Scientist: The target is an HTH LytTR-type domain-containing protein from Eubacteriales, with this sequence: MKSIEENNAPYISIMHQRCPLRVYLSTILYAETFKNAVYIHTDAGVFKTYITFEKFCESLCDLRFIGCYKGCVVNMDRVSKIHGDDFLMDNGERVQIRKRGGTKVKKSFLQYVLLKQVYLENKIS

The starting nanobody, numbered sequentially, is: QVQLQESGGGLVQPGGSLRLSCAASGSDFSNYYMGWYRQPPGKQREWVATILDDGGTLYADSVKGRFAISRDNAKNTVYLQMNDLKPEDTAVYYCNALRNNRFSWGQGTQVTVSS

Computed backbone of the complex, before any changes:
Amino acid sequence: MKSIEENNAPYISIMHQRCPLRVYLSTILYAETFKNAVYIHTDAGVFKTYITFEKFCESLCDLRFIGCYKGCVVNMDRVSKIHGDDFLMDNGERVQIRKRGGTKVKKSFLQYVLLKQVYLENKIS
Amino acid sequence: QVQLQESGGGLVQPGGSLRLSCAASGSDFSNYYMGWYRQPPGKQREWVATILDDGGTLYADSVKGRFAISRDNAKNTVYLQMNDLKPEDTAVYYCNALRNNRFSWGQGTQVTVSS
């Protein structure tokens, strides 16, 4: 994994086990809601925080995240590939893509990868 | 690194058909996504179609119902069947492959739809 960019690396602040915690966006693989809590799956493990999914998504405010089904977002920078109706994450986990409207999610991922490559090529050249 | 070569472009009248082919060199072709993009004169390259490693297909709205992407893993080849061609389909068509989150591109083949 690449190091977190210096003092401007984007993060969110959550309350986990009554302690404030900074979670850097680059470390998030995906997050999903269950029983009034958001479970944030990261390189360092799963952090549970009591927040509505809507408020959680507002705090992310970053184009790398896309809703893959109701109550779940994935970090497209952490997706290795689409396999069937799943995102295969770079840590080996699988995250389901919703059946209804799933083609739109897949198209968005492919465009995200291309746009990122074009941006990086223009910045290097 | 996969190398890609397109063929099958040419001049066709409106309403006509063409079939583009793209031969890929390299290993593990069956595990990667193949696609077609096009660059109309004076415009930026735009996505046309993608076929996933499992055979699933995705199309741009402008070509859906007229174009069909397919693959033959035994021949390391992807195809684009283009039907009911319109002058707006005039472009250089590029084959691409997505490997390890990086696109590789062919050299392009010209398709011209004109009366």
């Amino acid at each position: 994994m690449k190091s977190i960019e210096e003092n401007n690396a984007p993060y969110i602040s959550i309350m986990h086990q009554r302690c404030p915690l900074r979670v850097y966006l680059s470390t998030i693989l995906y997050a999903e809601t269950f029983k009034n809590a958001v479970y944030i799956h990261t390189d360092a493990g799963v952090f549970k925080t009591y927040i509505t999914f809507e408020k959680f998504c507002e705090s992310l405010c970053d184009l790398r995240f896309i809703g893959c089904y109701k109550g779940c977002v994935v970090n497209m920078d952490r997706v290795s590939k689409i396999h069937g109706d799943d995102f295969l994450m770079d840590n080996g986990e699988r995250v389901q893509i919703r059946k209804r409207g799933g083609t739109k999610v897949k198209k968005s991922f492919l465009q995200y990868v291309l746009l990122k490559q074009v941006y990086l090529e223009n910045k290097i050249s | 690194q996969v190398q890609l070569q397109e063929s099958g472009g040419g001049l066709v009248q409106p309403g006509g058909s063409l079939r583009l082919s793209c031969a890929a060199s390299g290993s593990d072709f069956s595990n990667y996504y193949m696609g077609w993009y096009r660059q109309p004169p004076g415009k930026q390259r735009e996505w046309v179609a993608t076929i996933l490693d499992d055979g699933g297909t995705l199309y741009a709205d402008s070509v859906k119902g007229r174009f069909a992407i397919s693959r033959d893993n035994a021949k390391n080849t992807v195809y684009l069947q283009m039907n009911d061609l319109k002058p707006e389909d005039t472009a250089v068509y590029y084959c691409n492959a997505l490997r390890n989150n990086r696109f590789s591109w062919g050299q392009g083949t010209q398709v011209t739809v004109s009366s």

Colleague: All structures and shifts in binding here come from computation, not measurement.

Scientist: In the binder's CDR2, Asp53 forms a salt bridge with target Lys81, and the backbone of Tyr59 hydrogen-bonds to target Lys107. What do Asp53Leu and Tyr59Gly do?

Colleague: Predicted binding is much weaker, and the variant cannot be placed reliably on the target. Leucine cannot pair with a positive charge, and glycine may loosen the backbone, so either could be responsible.

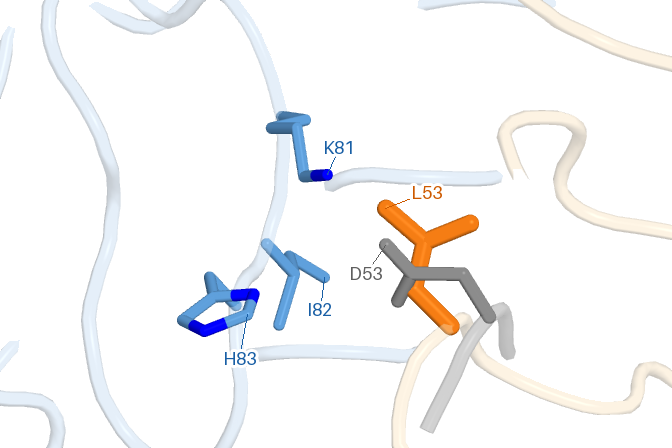
Asp53Leu laid onto the earlier design's pose near target Lys81, Ile82 and His83, with the old side chain gray, the new one orange and target residues blue. The close-ups each come from a single predicted structure, whose polar contacts are dashed; the text follows the consensus of the predictions, so the two can differ.

Scientist: What about Asn31Ser with Tyr33Gln, in CDR1? Asn31 has no lasting contact, while Tyr33 rests against target Ile82 and Leu110 and hydrogen-bonds to the Ile82 backbone.

Colleague: Predicted binding is stronger, and this becomes the parent sequence. Gln33 keeps the hydrogen bond, and Ser31's backbone bonds to target Lys81. Binder Asp53, Leu98 and Asn100 gain contacts with target His83, Phe109 and Ser80, respectively, though binder Asp54 loses its bond to target Gly84. Smaller side chains may let the loops settle against the target's strand at residues 80 to 83.

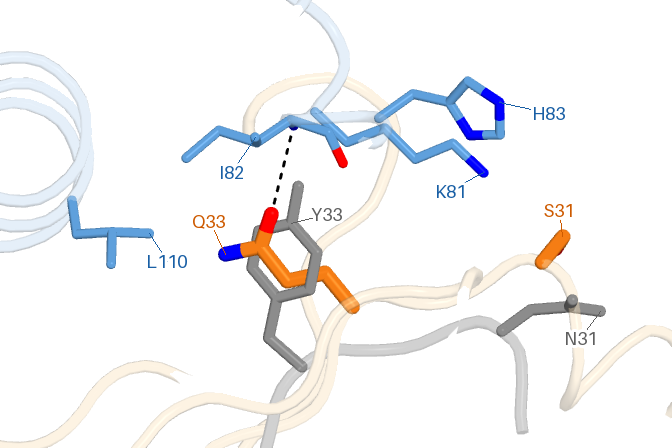
Tyr33Gln and Asn31Ser near target Lys81, Ile82, His83 and Leu110.

Scientist: Ser31 now bonds to target Lys81, and Asp53 to both Lys81 and His83. How do Ser31Phe and Asp53Glu fare?

Colleague: They give weaker predicted binding. Both positions keep their bonds, and Glu53 also leans on His83, but binder Asn100 loses its backbone bonds to target Ser80. The extra bulk may shift the binder along the strand.

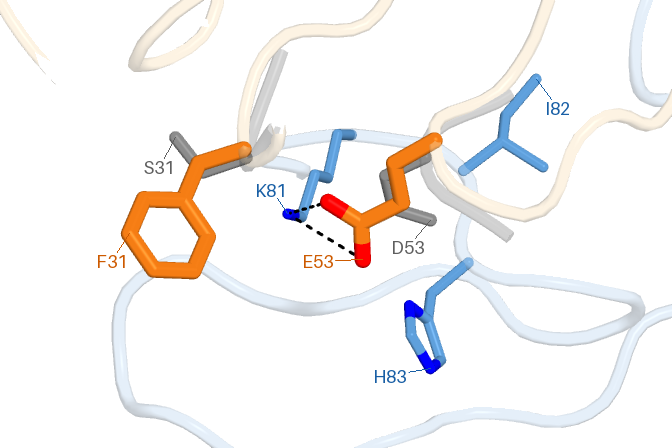
Asp53Glu and Ser31Phe beside target Lys81, Ile82 and His83.

Scientist: Take Gln33Asp with Leu98Trp. Gln33 bonds to the target's Ile82 backbone, and Leu98, in CDR3, lies against target Phe109.

Colleague: Predicted binding is far weaker, with no dependable arrangement of the complex. Tryptophan may be too large for the space between the target's strand and helix, and aspartate normally cannot donate a hydrogen bond as glutamine can.

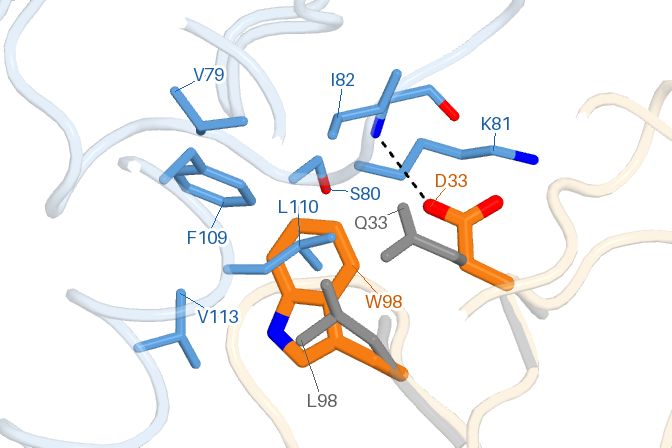
Leu98Trp and Gln33Asp near target Lys81, Ile82, Phe109 and Val113.

Scientist: And Asp54Tyr with Asn101Gln? In CDR2, Asp54 only grazes target Gly84. In CDR3, Asn101 touches target Asp77 and hydrogen-bonds to Lys116 and the backbones of Met76, Val79 and Ser80.

Colleague: The pair makes predicted binding much weaker. Tyr54 meets target His83, and Gln101 keeps most of the old bonds, but not the backbone pairing with Ser80. Binder Ser31, Asp53 and Leu98 lose their recently gained contacts, which suggests that the larger residues disturb the fit across the loops.

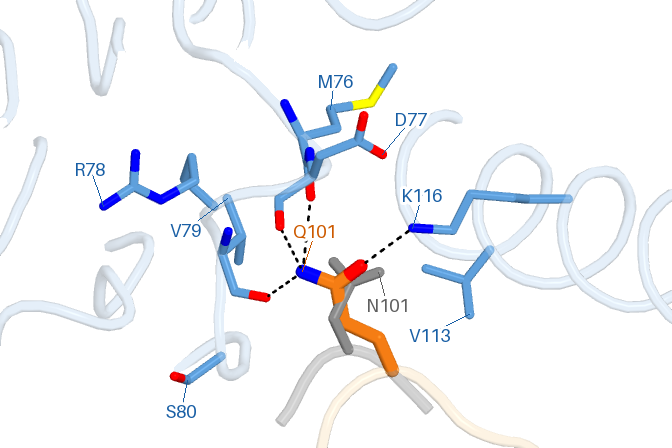
Asn101Gln among target Met76, Asp77, Val79, Ser80 and Lys116.

Scientist: Binder Asn100 also bonds to target Ser80, beside that Asn101 network. Suppose we make Asn100Ser and Asn101Asp.

Colleague: The result is far weaker predicted binding. Ser100 hardly reaches Ser80, and Asp101 retains only target Lys116, now through a salt bridge. That charge pair apparently cannot make up for the lost hydrogen bonds, perhaps because aspartate lacks the amide that donates to backbone carbonyls.

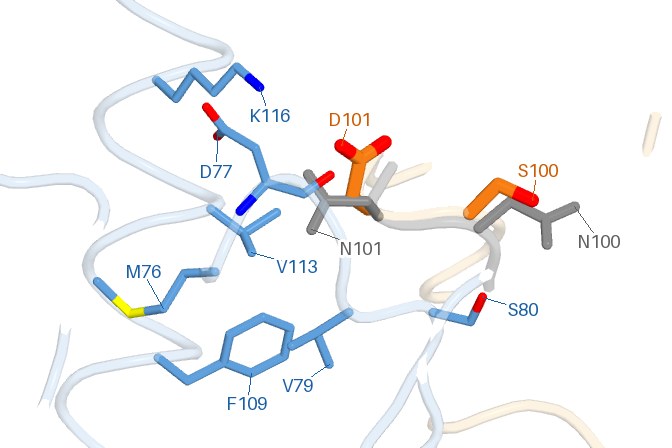
Asn101Asp and Asn100Ser near target Val79, Ser80 and Lys116.

Scientist: What of Asp53His with Phe103Leu? Asp53 holds target Lys81 and His83. Phe103, in CDR3, covers target Val113 and Leu114, and its backbone bonds to Gln117.

Colleague: Predicted binding comes out much weaker. Leu103 preserves those contacts, but His53 merely rests on His83, and binder Asn100 loses its backbone pairing with target Ser80. The missing salt bridge is a plausible cause, though the changes are not separated.

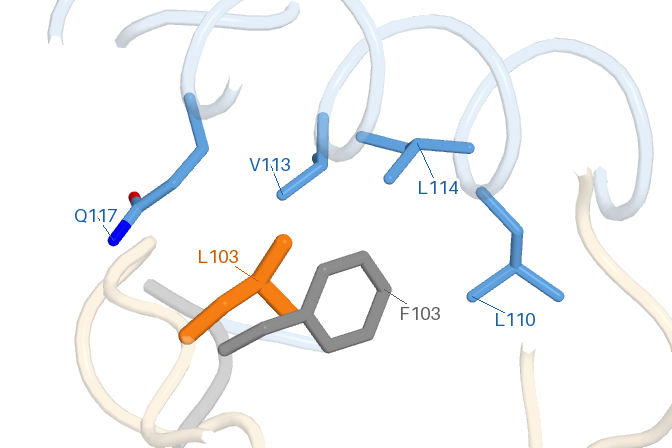
Phe103Leu beside target Val113, Leu114 and Gln117.

Scientist: Consider Tyr59Arg and Leu98Phe, where the old residues contact target Lys107 and Phe109, respectively.

Colleague: This variant has weaker predicted binding. Arg59 keeps the backbone bond, and Phe98 reaches target Lys81 and Val113 as well as Phe109, so the contacts do not explain the decline. A positive charge near Lys107 or crowding by the ring might.

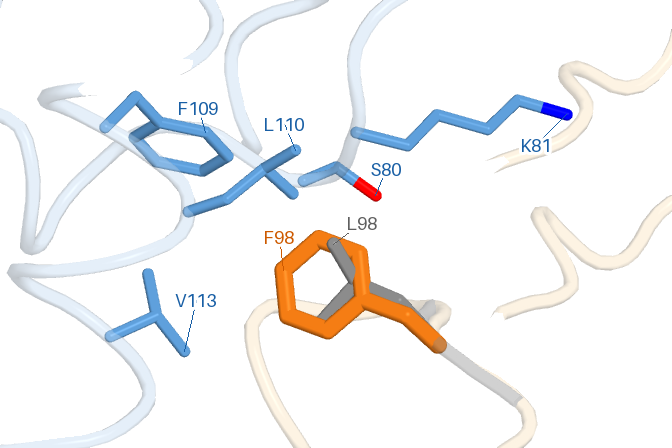
Leu98Phe near target Lys81, Phe109 and Val113.

Scientist: How about Arg99Tyr with Phe103Asn, both in CDR3? Arg99 just brushes target Ser80, while Phe103 lies over Val113 and Leu114 and bonds to Gln117.

Colleague: Predicted binding is much stronger, making this the new parent sequence. Tyr99 has no consistent partner, and Asn103 hydrogen-bonds to the target's Val113 backbone. Framework Tyr37 now touches Val113 and bonds to the backbone of target Leu110, and Gln33 meets target Lys81, although binder Asn100 and Asn101 give up some bonds. Removing the phenylalanine may let the framework approach the helix. Removing a positive charge near this lysine-rich surface could also help.

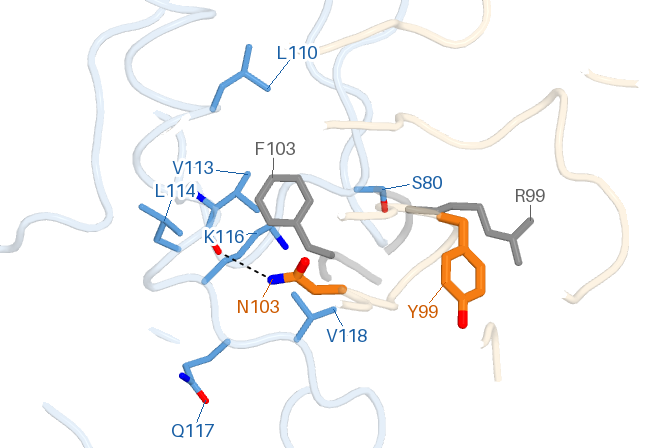
Phe103Asn and Arg99Tyr near target Ser80, Leu110, Val113 and Leu114.

Scientist: In this parent sequence, Thr50 in CDR2 touches target Leu110, and Leu98 touches Phe109 and Val113. What happens with Thr50Met and Leu98Gln?

Colleague: Predicted binding turns far weaker. Met50 still meets Leu110, but Gln98 only skims the helix, and binder Tyr37 and Leu58 lose contacts there. A polar amide probably suits this hydrophobic patch poorly, and the longer methionine may push its neighbours away.

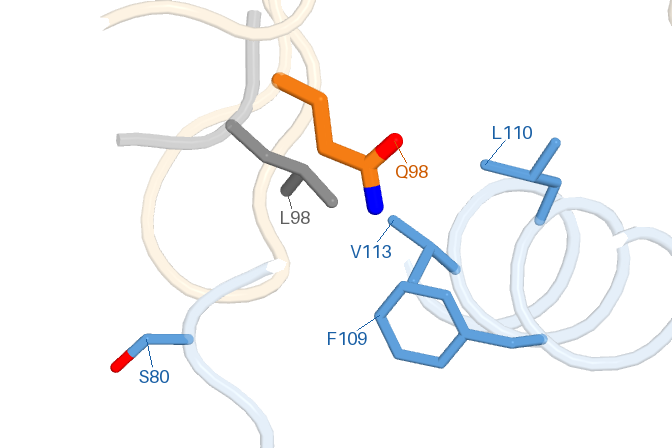
Leu98Gln facing target Phe109, Leu110 and Val113.

Scientist: And Tyr59Ser with Leu98Pro? Tyr59's backbone bonds to target Lys107, and Leu98 spans Phe109 and Val113.

Colleague: Here too, predicted binding is much weaker. Ser59 keeps its bond, while Pro98 touches Val113 but not Phe109. Proline's short ring likely leaves the patch underfilled and may distort the base of CDR3.

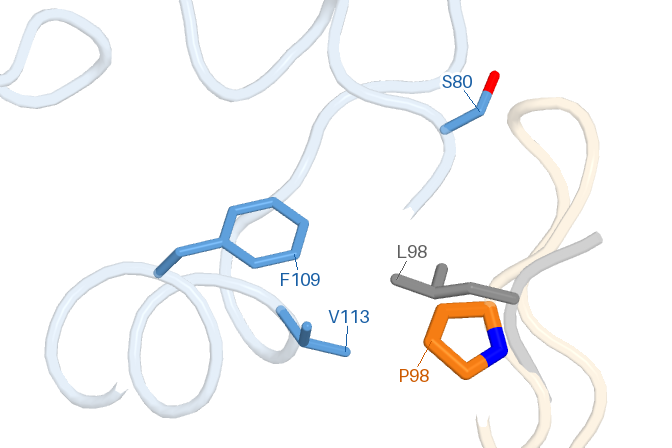
Leu98Pro near target Ser80, Phe109 and Val113.

Scientist: Gln33 lies along target Lys81 and bonds to the Ile82 backbone, and Thr50 touches Leu110. What do Gln33Trp and Thr50Leu give?

Colleague: Much weaker predicted binding, and no trustworthy placement on the target. Both changes add bulk near the same part of the surface, where there may be too little room for it.

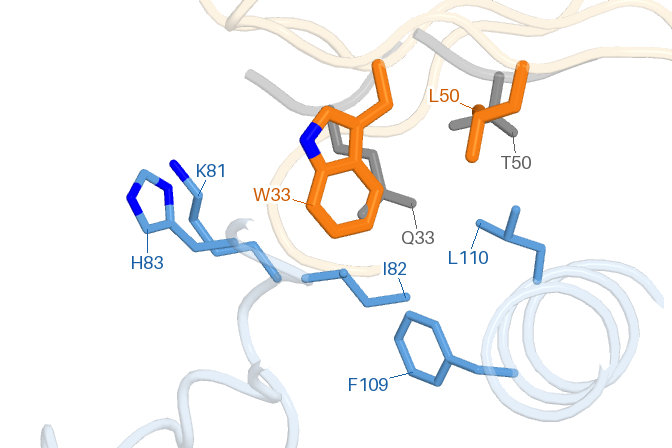
Gln33Trp and Thr50Leu near target Lys81, Ile82 and Leu110.

Scientist: Suppose Gln33Asp is paired with Leu98Asn, replacing the residues that meet target Lys81 and Ile82 on the strand and Phe109 and Val113 on the helix.

Colleague: The variant shows far weaker predicted binding. Asp33 keeps the strand contacts, but Asn98 leaves the helix and bonds to the target's Ser80 backbone. Binder Tyr99 and Asn100 gain contacts, while Asn101 loses target Asp90. New hydrogen bonds seem a poor exchange for covering the hydrophobic patch, though Asp33 may share the blame.

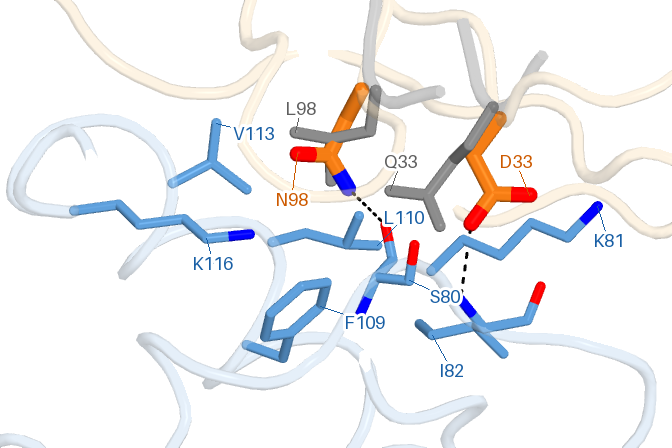
Leu98Asn and Gln33Asp near target Ser80, Lys81, Ile82, Phe109 and Val113.

Scientist: What about Asp53Ser and Asn103Met? Asp53 engages target Lys81 and His83, and Asn103 bonds to the Val113 backbone.

Colleague: Predicted binding is much weaker with these. Ser53 scarcely reaches either partner. Met103 takes up phenylalanine's former contacts with target Val113, Leu114 and Gln117, while binder Tyr37 and Gln33 lose those that arrived with Arg99Tyr and Phe103Asn. Both the lost charge and the restored hydrophobic bulk probably matter.

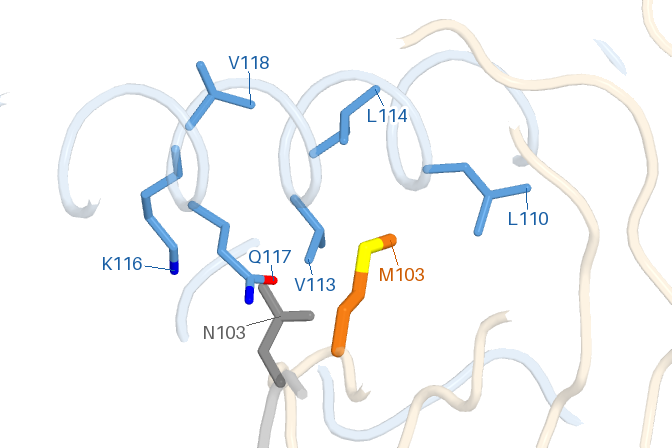
Asn103Met beside target Val113, Leu114 and Gln117.

Scientist: Leu58, in CDR2, rests on target Lys106 and Leu110, and Asn103 has its bond to Val113. How do Leu58Trp and Asn103Leu compare?

Colleague: They make predicted binding far weaker. Trp58 adds a contact with target Ile82, Leu103 behaves like the methionine, and binder Asn101 regains bonds to the target's backbone. Yet the same Tyr37 and Gln33 contacts disappear. That repetition suggests a hydrophobic residue at 103 holds the framework off the helix, although Trp58 may carry its own cost.

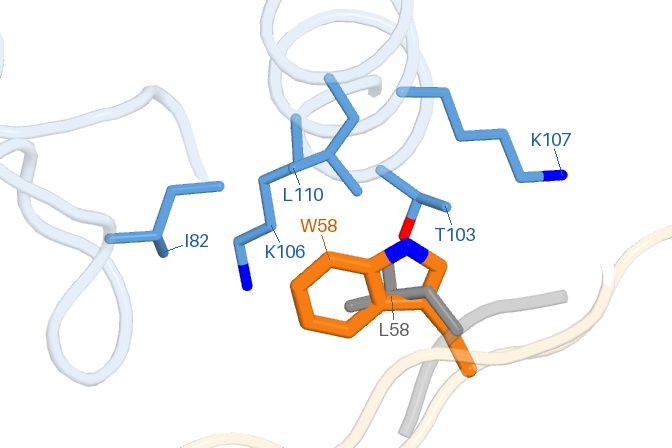
Leu58Trp near target Ile82, Lys106 and Leu110.

Scientist: And Gln33Tyr with Asn101Pro? Gln33 contacts target Lys81 and Ile82, and Asn101 now lies against target Asp90.

Colleague: Predicted binding is much weaker, and the complex has no reliable geometry. The starting design accommodates Tyr33, so proline's constraint on CDR3 is a reasonable suspect, but tyrosine may also fit this parent sequence less well.

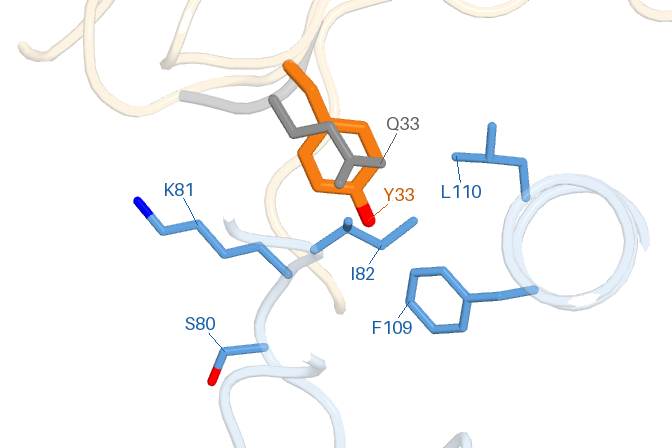
Gln33Tyr near target Lys81, Ile82 and Leu110.

Scientist: Which design is best overall?

Colleague: The one carrying Asn31Ser, Tyr33Gln, Arg99Tyr and Phe103Asn. Its predicted binding is much stronger than the starting design's, and its interface is modelled with confidence. Its sequence is: QVQLQESGGGLVQPGGSLRLSCAASGSDFSSYQMGWYRQPPGKQREWVATILDDGGTLYADSVKGRFAISRDNAKNTVYLQMNDLKPEDTAVYYCNALYNNRNSWGQGTQVTVSS

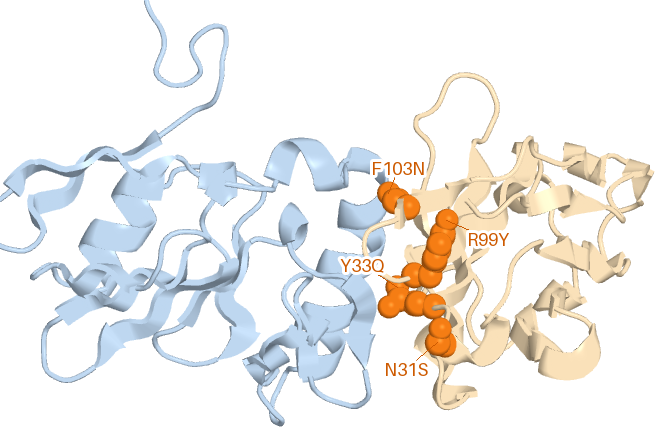
The final complex, with the target pale blue, the binder pale orange and side chains that differ from the start as orange spheres.

Scientist: So what does this target want from a binder?

Colleague: The predictions favor polar partners for its strand and well-fitted hydrophobic cover for its helix. At the strand, that means a short acid at binder position 53 for target Lys81 and His83, glutamine at 33 for the Ile82 backbone, and a small residue at 31.

At the helix, they favor leucine at binder 98 against target Phe109 and Val113, with Thr50 and Leu58 against Leu110. A small amide at binder 103, alongside Tyr99, appears to let Tyr37 come close. Framework Arg45, Trp47 and Trp105 complete the cover, while binder Asp61 and the Tyr59 backbone hold target Lys107.

Changes came in pairs, so each preference is an inference. Still, the predictions argue against removing the charge at binder 53, putting polar residues, proline or large rings at 98, adding bulk at 33 or 50, restoring a hydrophobic residue at 103, or replacing Asn100 and Asn101. Extra contacts at one position often come with losses elsewhere, so they favor side chains that let the binder meet strand and helix together.